# Side-chain replacements in a minibinder against a Chryseobacterium RiboL-PSP-HEPN domain-containing protein

Target sequence: MKTNEKIDLAGNLLNFISDNNTYSDLEDVRSITIDSIAQSVQSFLISIILSKELENIDYVQAKIYDKYTSADLETLGHNFDGFIKDAVFTKLFISTEINFRTIARHLEANPGSINKTSIKATFEKLLDTNVTNLFSTIDAYEKDIIIYFFYLRNTIHNVGIHTNPNHSIEIEDKTSVINTAKVKLELIENQTNNINYKDSLLLFEQVIKVLIKFNSLLPVGQQIKHPLADFGYN

Starting binder sequence: NKRAYRYLVIYLFKMIAKLILAIADKTDNPRAHRRLRRIAAQIRQTAGNLSADSTEDELIRAFGQLQSLLREVERVLREARQ

Predicted starting complex, target first:
């Protein structure tokens, strides 16, 4: 994929995120979660710009290692692109996990129990109408997006290998700023998973859409303080 | 890269607008509250008129508009402290 295509997709995602980043209580989970995600995508966009310098043999030889060849630059560029994609993926997951755990602790009579529960179990409990009706309009597709995202994150612990039964989702979002076409994403038991750049950003967009909707269902006028608010992080 | 710069500028404007909304929510003066929210909306509109394809002249004009609106924020806050 060409550098300008990568920039446009990341820029479109940043535009989407920032258009939906309007919650004015800067200490609330609804603000900090989206702020954190936007900052991660901003850093990712900057990293794509800087990675273009890895295509310049004169720059790389002058600044990094004078014996690098043009073939070495192709490998460097490929590895760096993978690294920055994995970084923004990890940041998005951390932001998502903290969002759901913070809300779960706010609603729970015994908040300490949330720290001992898996993020998947925590999220599923929030959607359980026997526990609360707040999130009943989160549909099966939106749930599947988040569950797929959690399974994908779990592969990091297994050298990129999916260790659960096969799981797939189908994304078709005509309002997507990444891709309006139908896309199928699969996790195959005992196989590695290599989601391309465009499909990765499409998944990130879908996760962010679910987060925005999920947080919009929280009680109006009640602050749910994000854990990072106490440490001045934003 | 000119396209990436435009995306970052648009993001900056939207984040400034959000900060002004946060300031407005902490402002007890009803007139100042409304003026700050109006200024934030104007900044978001200025950002919404920009794109990856914006010309340098469009960017210069947008920054001039932002600067003018930020001066108005200062005036509103100064007047509300009276």
């Amino acid at each position: 994929m060409k550098t300008n295509e990568k920039i446009d997709l990341a820029g479109n995602l940043l535009n989407f995120i920032s258009d939906n980043n309007t919650y004015s209580d800067l200490e609330d989970v609804r603000s900090i979660t989206i702020d954190s995600i936007a900052q991660s995508v901003q850093s990712f966009l900057i990293s794509i710009i800087l990675s273009k310098e890895l295509e310049n043999i004169d720059y790389v030889q002058a600044k990094i290692y004078d014996k690098y060849t043009s073939a070495d630059l192709e490998t460097l560029g490929h590895n760096f692109d993978g690294f920055i994609k994995d970084a923004v993926f990890t940041k998005l997951f951390i932001s998502t996990e903290i969002n759901f755990r913070t809300i779960a602790r706010h609603l729970e009579a015994n908040p300490g129990s949330i720290n001992k529960t898996s993020i998947k179990a925590t999220f599923e409990k929030l959607l359980d109408t026997n526990v609360t009706n707040l999130f009943s309009t989160i549909d099966a597709y939106e749930k599947d997006i988040i569950i797929y995202f959690f399974y994908l994150r779990n592969t990091i612990h297994n050298v990129g290998i999916h260790t659960n039964p096969n799981h797939s989702i189908e994304i078709e979002d005509k309002t997507s700023v990444i891709n309006t076409a139908k896309v199928k994403l699969e996790l195959i038991e005992n196989q590695t998973n290599n989601i391309n750049y465009k499909d990765s950003l499409l998944l990130f967009e879908q996760v962010i859409k679910v987060l925005i909707k999920f947080n919009s269902l929280l009680p109006v006028g009640q602050q749910i303080k994000h854990p990072l608010a106490d440490f001045g992080y934003n | 890269n000119k396209r990436a710069y435009r995306y970052l500028v648009i993001y900056l404007f939207k984040m400034i607008a959000k900060l002004i909304l946060a300031i407005a929510d902490k402002t007890d003066n009803p007139r100042a509250h409304r003026r700050l929210r109006r200024i934030a909306a104007q900044i978001r509109q200025t950002a919404g008129n920009l794109s990856a394809d914006s010309t340098e002249d469009e960017l210069i004009r947008a920054f001039g508009q932002l600067q003018s609106l930020l001066r108005e924020v200062e005036r509103v806050l100064r007047e509300a402290r009276q």

The site on this RiboL-PSP-HEPN domain-containing protein spans helical surfaces and a loop between target Asn4 and Ile49. The 82-residue binder meets it mainly through its first helix. All structures and binding effects described here are computed, not measured. Each design is compared with its parent, the best design so far.

## Along the first helix

For p.Ala4Ile/p.Ile10Leu, the call is that predicted binding stays about level. Binder Ile4 keeps alanine's contacts with target Ile7 and Ile49 and reaches Leu45, but binder Leu8 loses that same leucine, so the gain may be offset. Either residue at binder position 10 only grazes target Asn15. The parent stays.

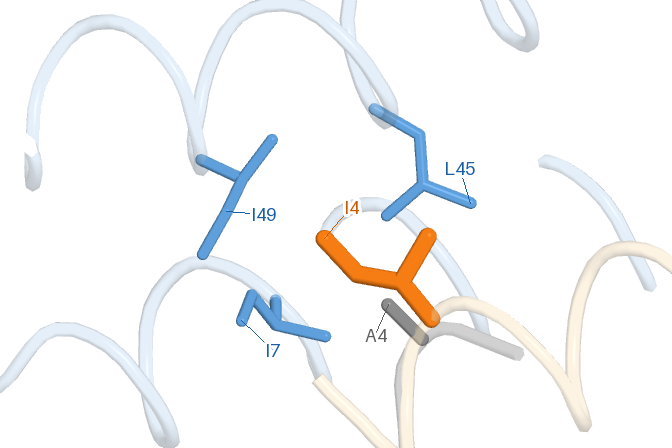
The p.Ala4Ile replacement beside target Ile7, Leu45 and Ile49, with the old side chain gray, the new one orange and target residues blue. Only one of the repeated predictions is pictured each time, with dashes for its possible hydrogen bonds; only those that persist from model to model count as bonds in the text.

On p.Tyr7Met/p.Lys14Leu, modelled binding drops sharply, and no reliable complex emerges. In the parent, binder Tyr7 lies against target Ile7, Asp8 and Gly11 and hydrogen-bonds to Asp8, while binder Lys14 forms a salt bridge with target Asp19. Neither new side chain can supply those polar interactions, and either loss could be responsible.

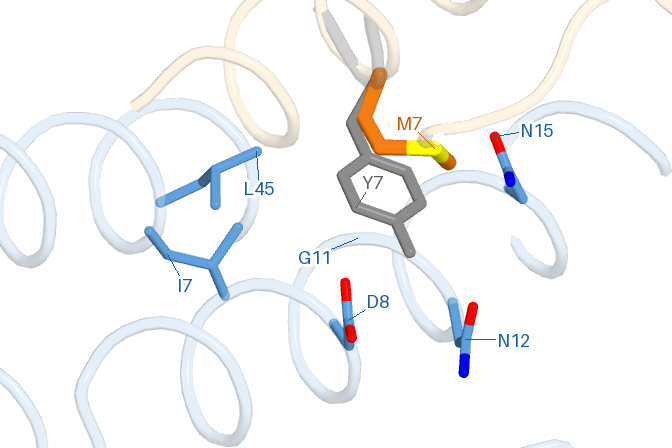
The p.Tyr7Met replacement, overlaid on the parent's pose, near target Ile7, Asp8 and Gly11.

With p.Tyr7Phe/p.Lys18Arg, the binder is predicted to hold the target less firmly. Phenylalanine preserves the packing but lacks the hydroxyl, and the hydrogen bond to target Asp8 disappears. Binder Arg18 keeps lysine's bonds to target Asn21, Ser31 and Asp35 and adds backbone hydrogen bonds to Asn21 and Tyr23. The missing hydroxyl is a plausible cause, though arginine may have its own cost.

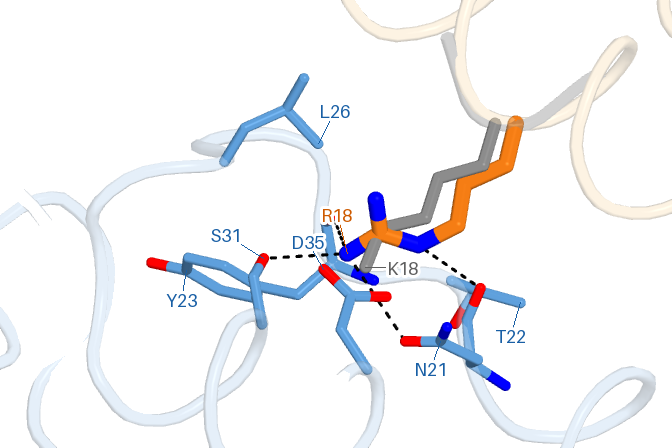
The p.Lys18Arg replacement among target Asn21, Tyr23, Ser31 and Asp35.

Relative to the parent, p.Tyr7Val/p.Asp25Asn is predicted to reduce affinity greatly. The short binder Val7 touches only target Gly11, giving up Ile7 and Asp8. Binder Asn25 still rests against target Ser24 but lacks aspartate's hydrogen bond to it. Binder Ala4 and Leu8 also lose hydrophobic contacts, suggesting a looser fit.

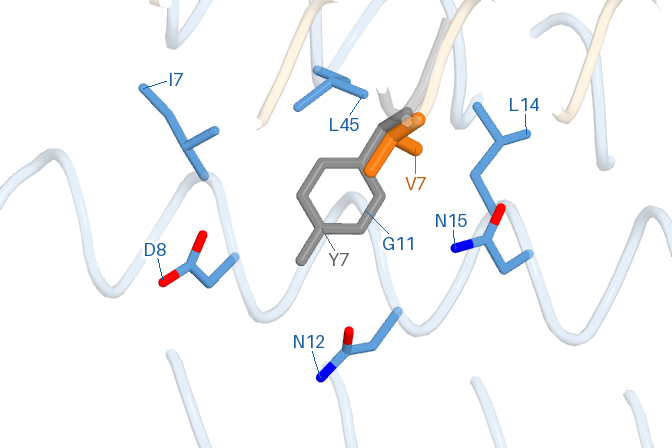
The p.Tyr7Val replacement facing target Ile7, Asp8 and Gly11.

Under p.Leu21Asp, computed binding is essentially unaffected. Binder Leu21 merely brushes target Thr22 and Ser24, and aspartate brushes only Ser24. This edge position probably buries too little surface for the new charge to matter.

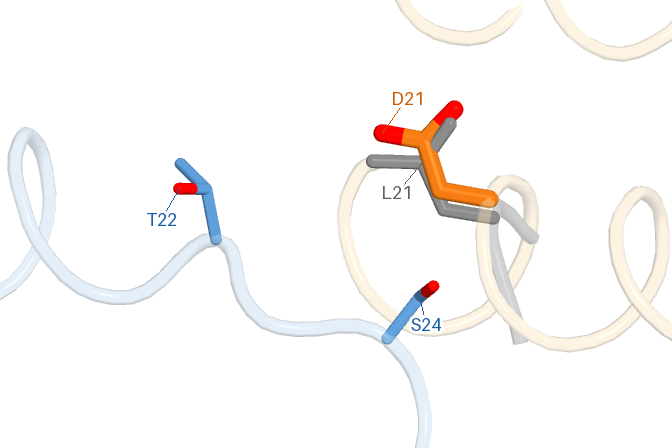
The p.Leu21Asp replacement beside target Thr22 and Ser24.

For p.Asn1Phe/p.Leu8Lys, predicted binding is far down, with no dependable placement of the binder. Phenylalanine cannot reproduce the side-chain hydrogen bonding of binder Asn1, which pairs with target Asn4. Lysine puts a charge where binder Leu8 meets target Leu45 and Ile46, a likely penalty on a hydrophobic patch. The starting design remains the parent.

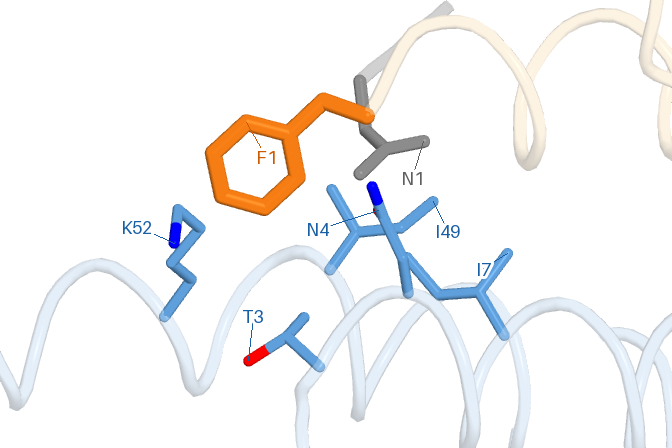
The p.Asn1Phe replacement, overlaid on the parent's pose, near target Asn4, Ile7 and Ile49.

## Around target Ser18 and Asp19

On p.Val9Thr/p.Lys14Tyr, modelled binding rises. Binder Tyr14 trades lysine's salt bridge for packing across target Ser18 and Asp19, while position 9 has no stable target contact either way. Binder Tyr7 gains contact with target Asn12 and a backbone hydrogen bond involving Asn15, and binder Ile10 now packs against Asn15, although Ala4, Leu8 and Tyr11 each lose some packing. The broad ring may seat the helix better, but its effect is not isolated. Both replacements enter the parent.

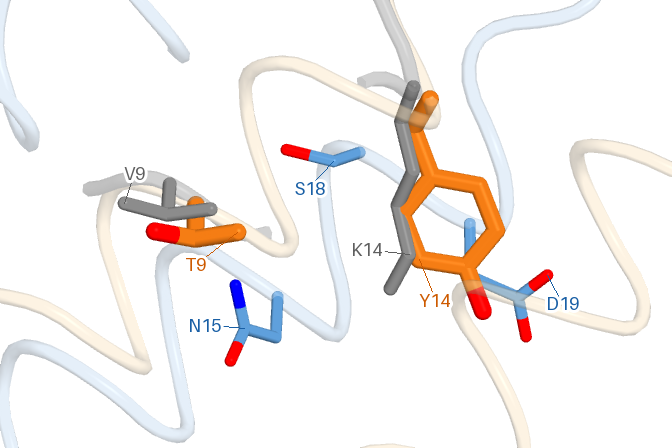
The p.Val9Thr/p.Lys14Tyr replacements, with target Asn15, Ser18 and Asp19.

With p.Arg44Asn, the binder is expected to hold the target far less firmly. Binder Arg44 reaches from the second helix to form a salt bridge with target Asp19 and a hydrogen bond to its backbone. Asparagine, shorter and neutral, keeps no lasting contact. This single replacement identifies Arg44 as a likely anchor.

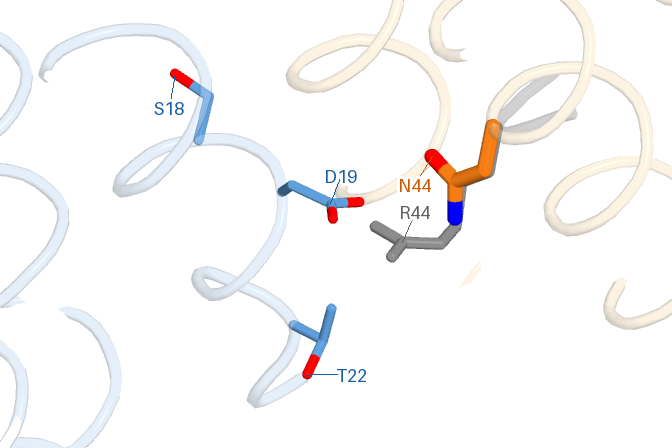
The p.Arg44Asn replacement near target Ser18, Asp19 and Thr22.

## The periphery and the interface proper

The replacement p.Leu12Arg is predicted to enhance affinity over the parent. Neither side chain at binder position 12 contacts the target consistently, so direct contacts do not explain the gain. Long-range attraction to the acidic site is one untested possibility. Arg12 is carried forward.

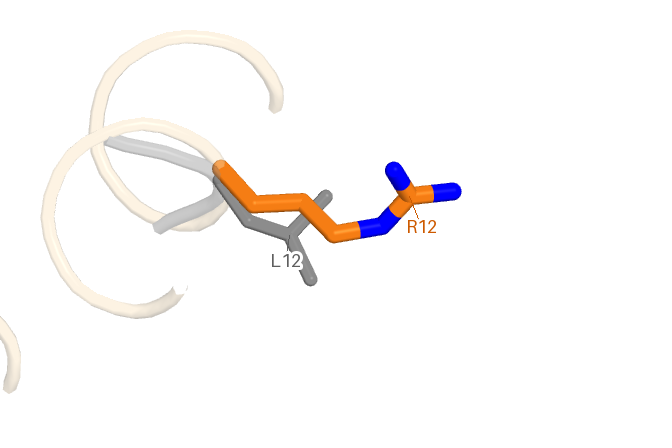
The p.Leu12Arg replacement, with no target residue close enough to draw.

Under p.Tyr5Asn/p.Thr46Val, computed binding is about the same. These positions, on the binder's first and second helices, make no persistent target contact before or after, which may explain their tolerance. Neither replacement is kept.

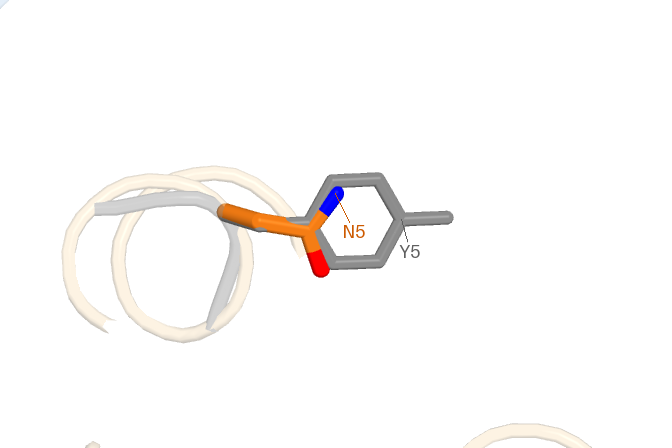
The p.Tyr5Asn replacement, with no target residue in drawing range.

For p.Lys2Pro/p.Arg75Glu, predicted binding is roughly flat, and the parent stands. Neither binder position steadily engages the target. Proline is often tolerated at the start of a helix, as here, and the charge reversal lies on the third helix. Positive charge therefore does not appear to help everywhere.

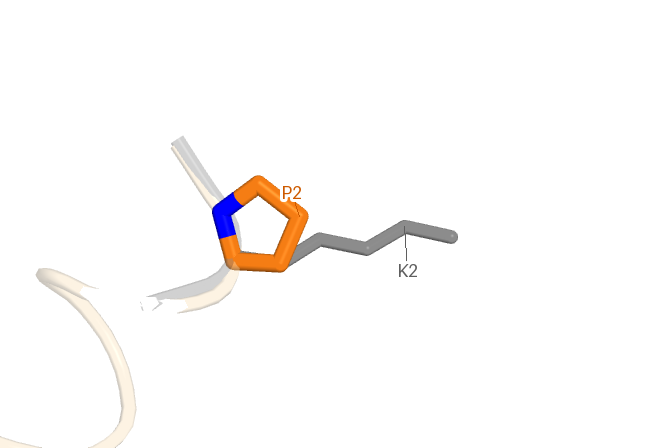
The p.Lys2Pro replacement, with no target residue nearby.

On p.Lys18Arg/p.Arg44Lys, modelled binding falls steeply. Binder Arg18 again adds backbone hydrogen bonds to target Asn21 and Tyr23, and binder Tyr14 gains a hydrogen bond to target Asp19. Binder Lys44, however, loses both of arginine's bonds to Asp19 and only skims Thr22. Together with p.Arg44Asn, this suggests that arginine's reach and forked guanidinium group matter beyond charge alone, although Arg18 may share the cost.

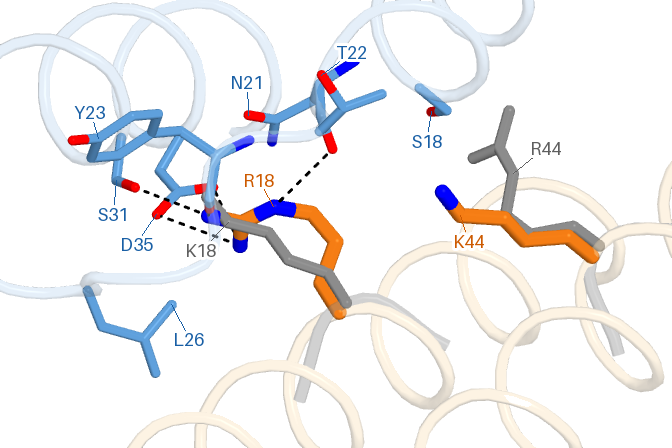
The p.Lys18Arg/p.Arg44Lys replacements, with target Asn21, Thr22, Tyr23, Ser31 and Asp35.

With p.Tyr7Arg, the binder is predicted to hold the target much less firmly, and its position becomes uncertain. Arginine could in principle pair with target Asp8. It probably cannot replace the flat ring of binder Tyr7, which covers target Ile7, Asp8, Asn12 and the space left open by Gly11, a residue with no side chain.

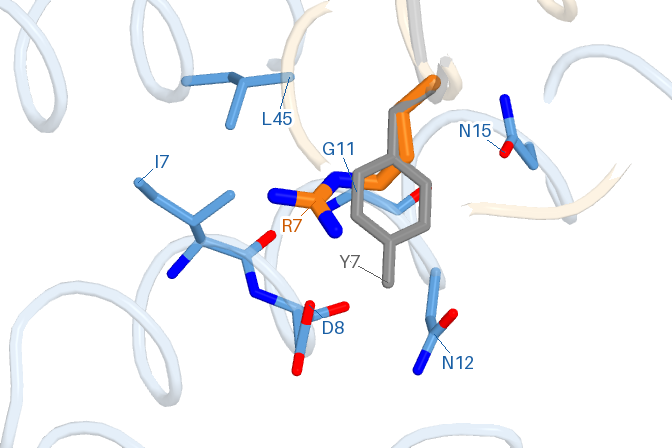
The p.Tyr7Arg replacement, overlaid on the parent's pose, near target Ile7, Asp8, Gly11 and Asn12.

Compared with the parent, p.Asn1Ile/p.Tyr7Thr is predicted to cut affinity severely, and no trustworthy binding arrangement is found. Binder Ile1 has no polar side chain to offer target Asn4. Binder Thr7 has a hydroxyl but is probably too short to cover the tyrosine's patch or reach target Asp8. The two effects cannot be separated.

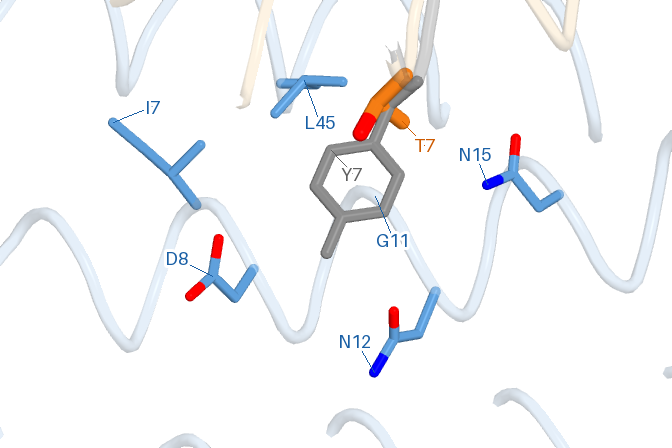
The p.Tyr7Thr replacement near target Ile7, Asp8, Gly11 and Asn12.

Under p.Ile23Ala, computed binding shows little change. Binder position 23, on the first helix, has no sustained target contact with either residue, so trimming it apparently costs the interface little. The parent keeps Ile23.

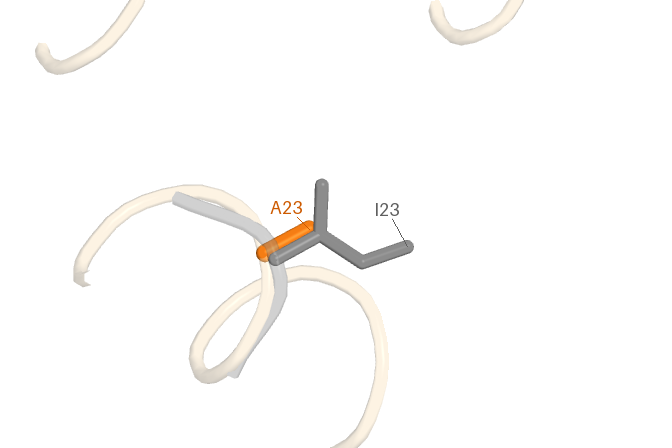
The p.Ile23Ala replacement, with no target residue close enough to show.

## The resulting complex and its preferences

The best design carries p.Val9Thr/p.Leu12Arg/p.Lys14Tyr. Its interface is confidently modelled, and its predicted binding is far better than that of the starting design.

Final binder sequence: NKRAYRYLTIYRFYMIAKLILAIADKTDNPRAHRRLRRIAAQIRQTAGNLSADSTEDELIRAFGQLQSLLREVERVLREARQ

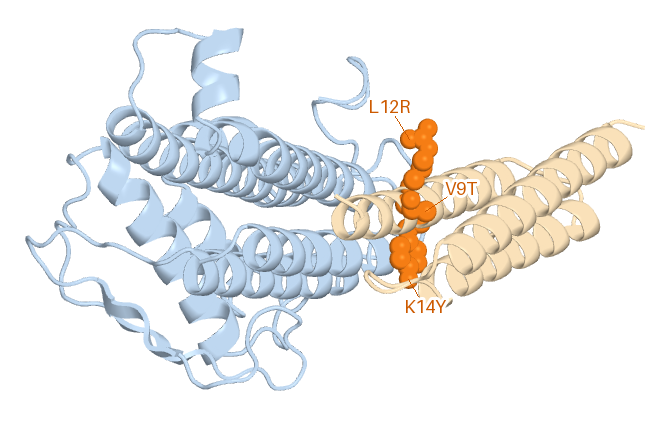
The whole final complex, with the target pale blue, the binder pale orange and side chains that differ from the start as orange spheres.

The predictions most clearly favor binder Tyr7, with its ring over target Gly11 and a hydrogen bond to Asp8, and binder Arg44, gripping both the side chain and backbone of target Asp19. Every design that replaces either fares worse, and single replacements confirm the importance of each within the model.

With less direct support, they favor hydrophobic Leu8 against target Leu45, aromatic Tyr14 over target Ser18 and Asp19 (tested with Thr9), and Lys18 among target Asn21, Ser31 and Asp35. Binder Arg3 and Tyr11 also contact the target but are untested. Arg12 helps without an evident contact.

The predictions argue against small or non-aromatic residues at binder position 7, asparagine or lysine at 44, and probably charge at 8. Extra contacts alone, as with Ile4 or Arg18, give no assurance of stronger predicted binding.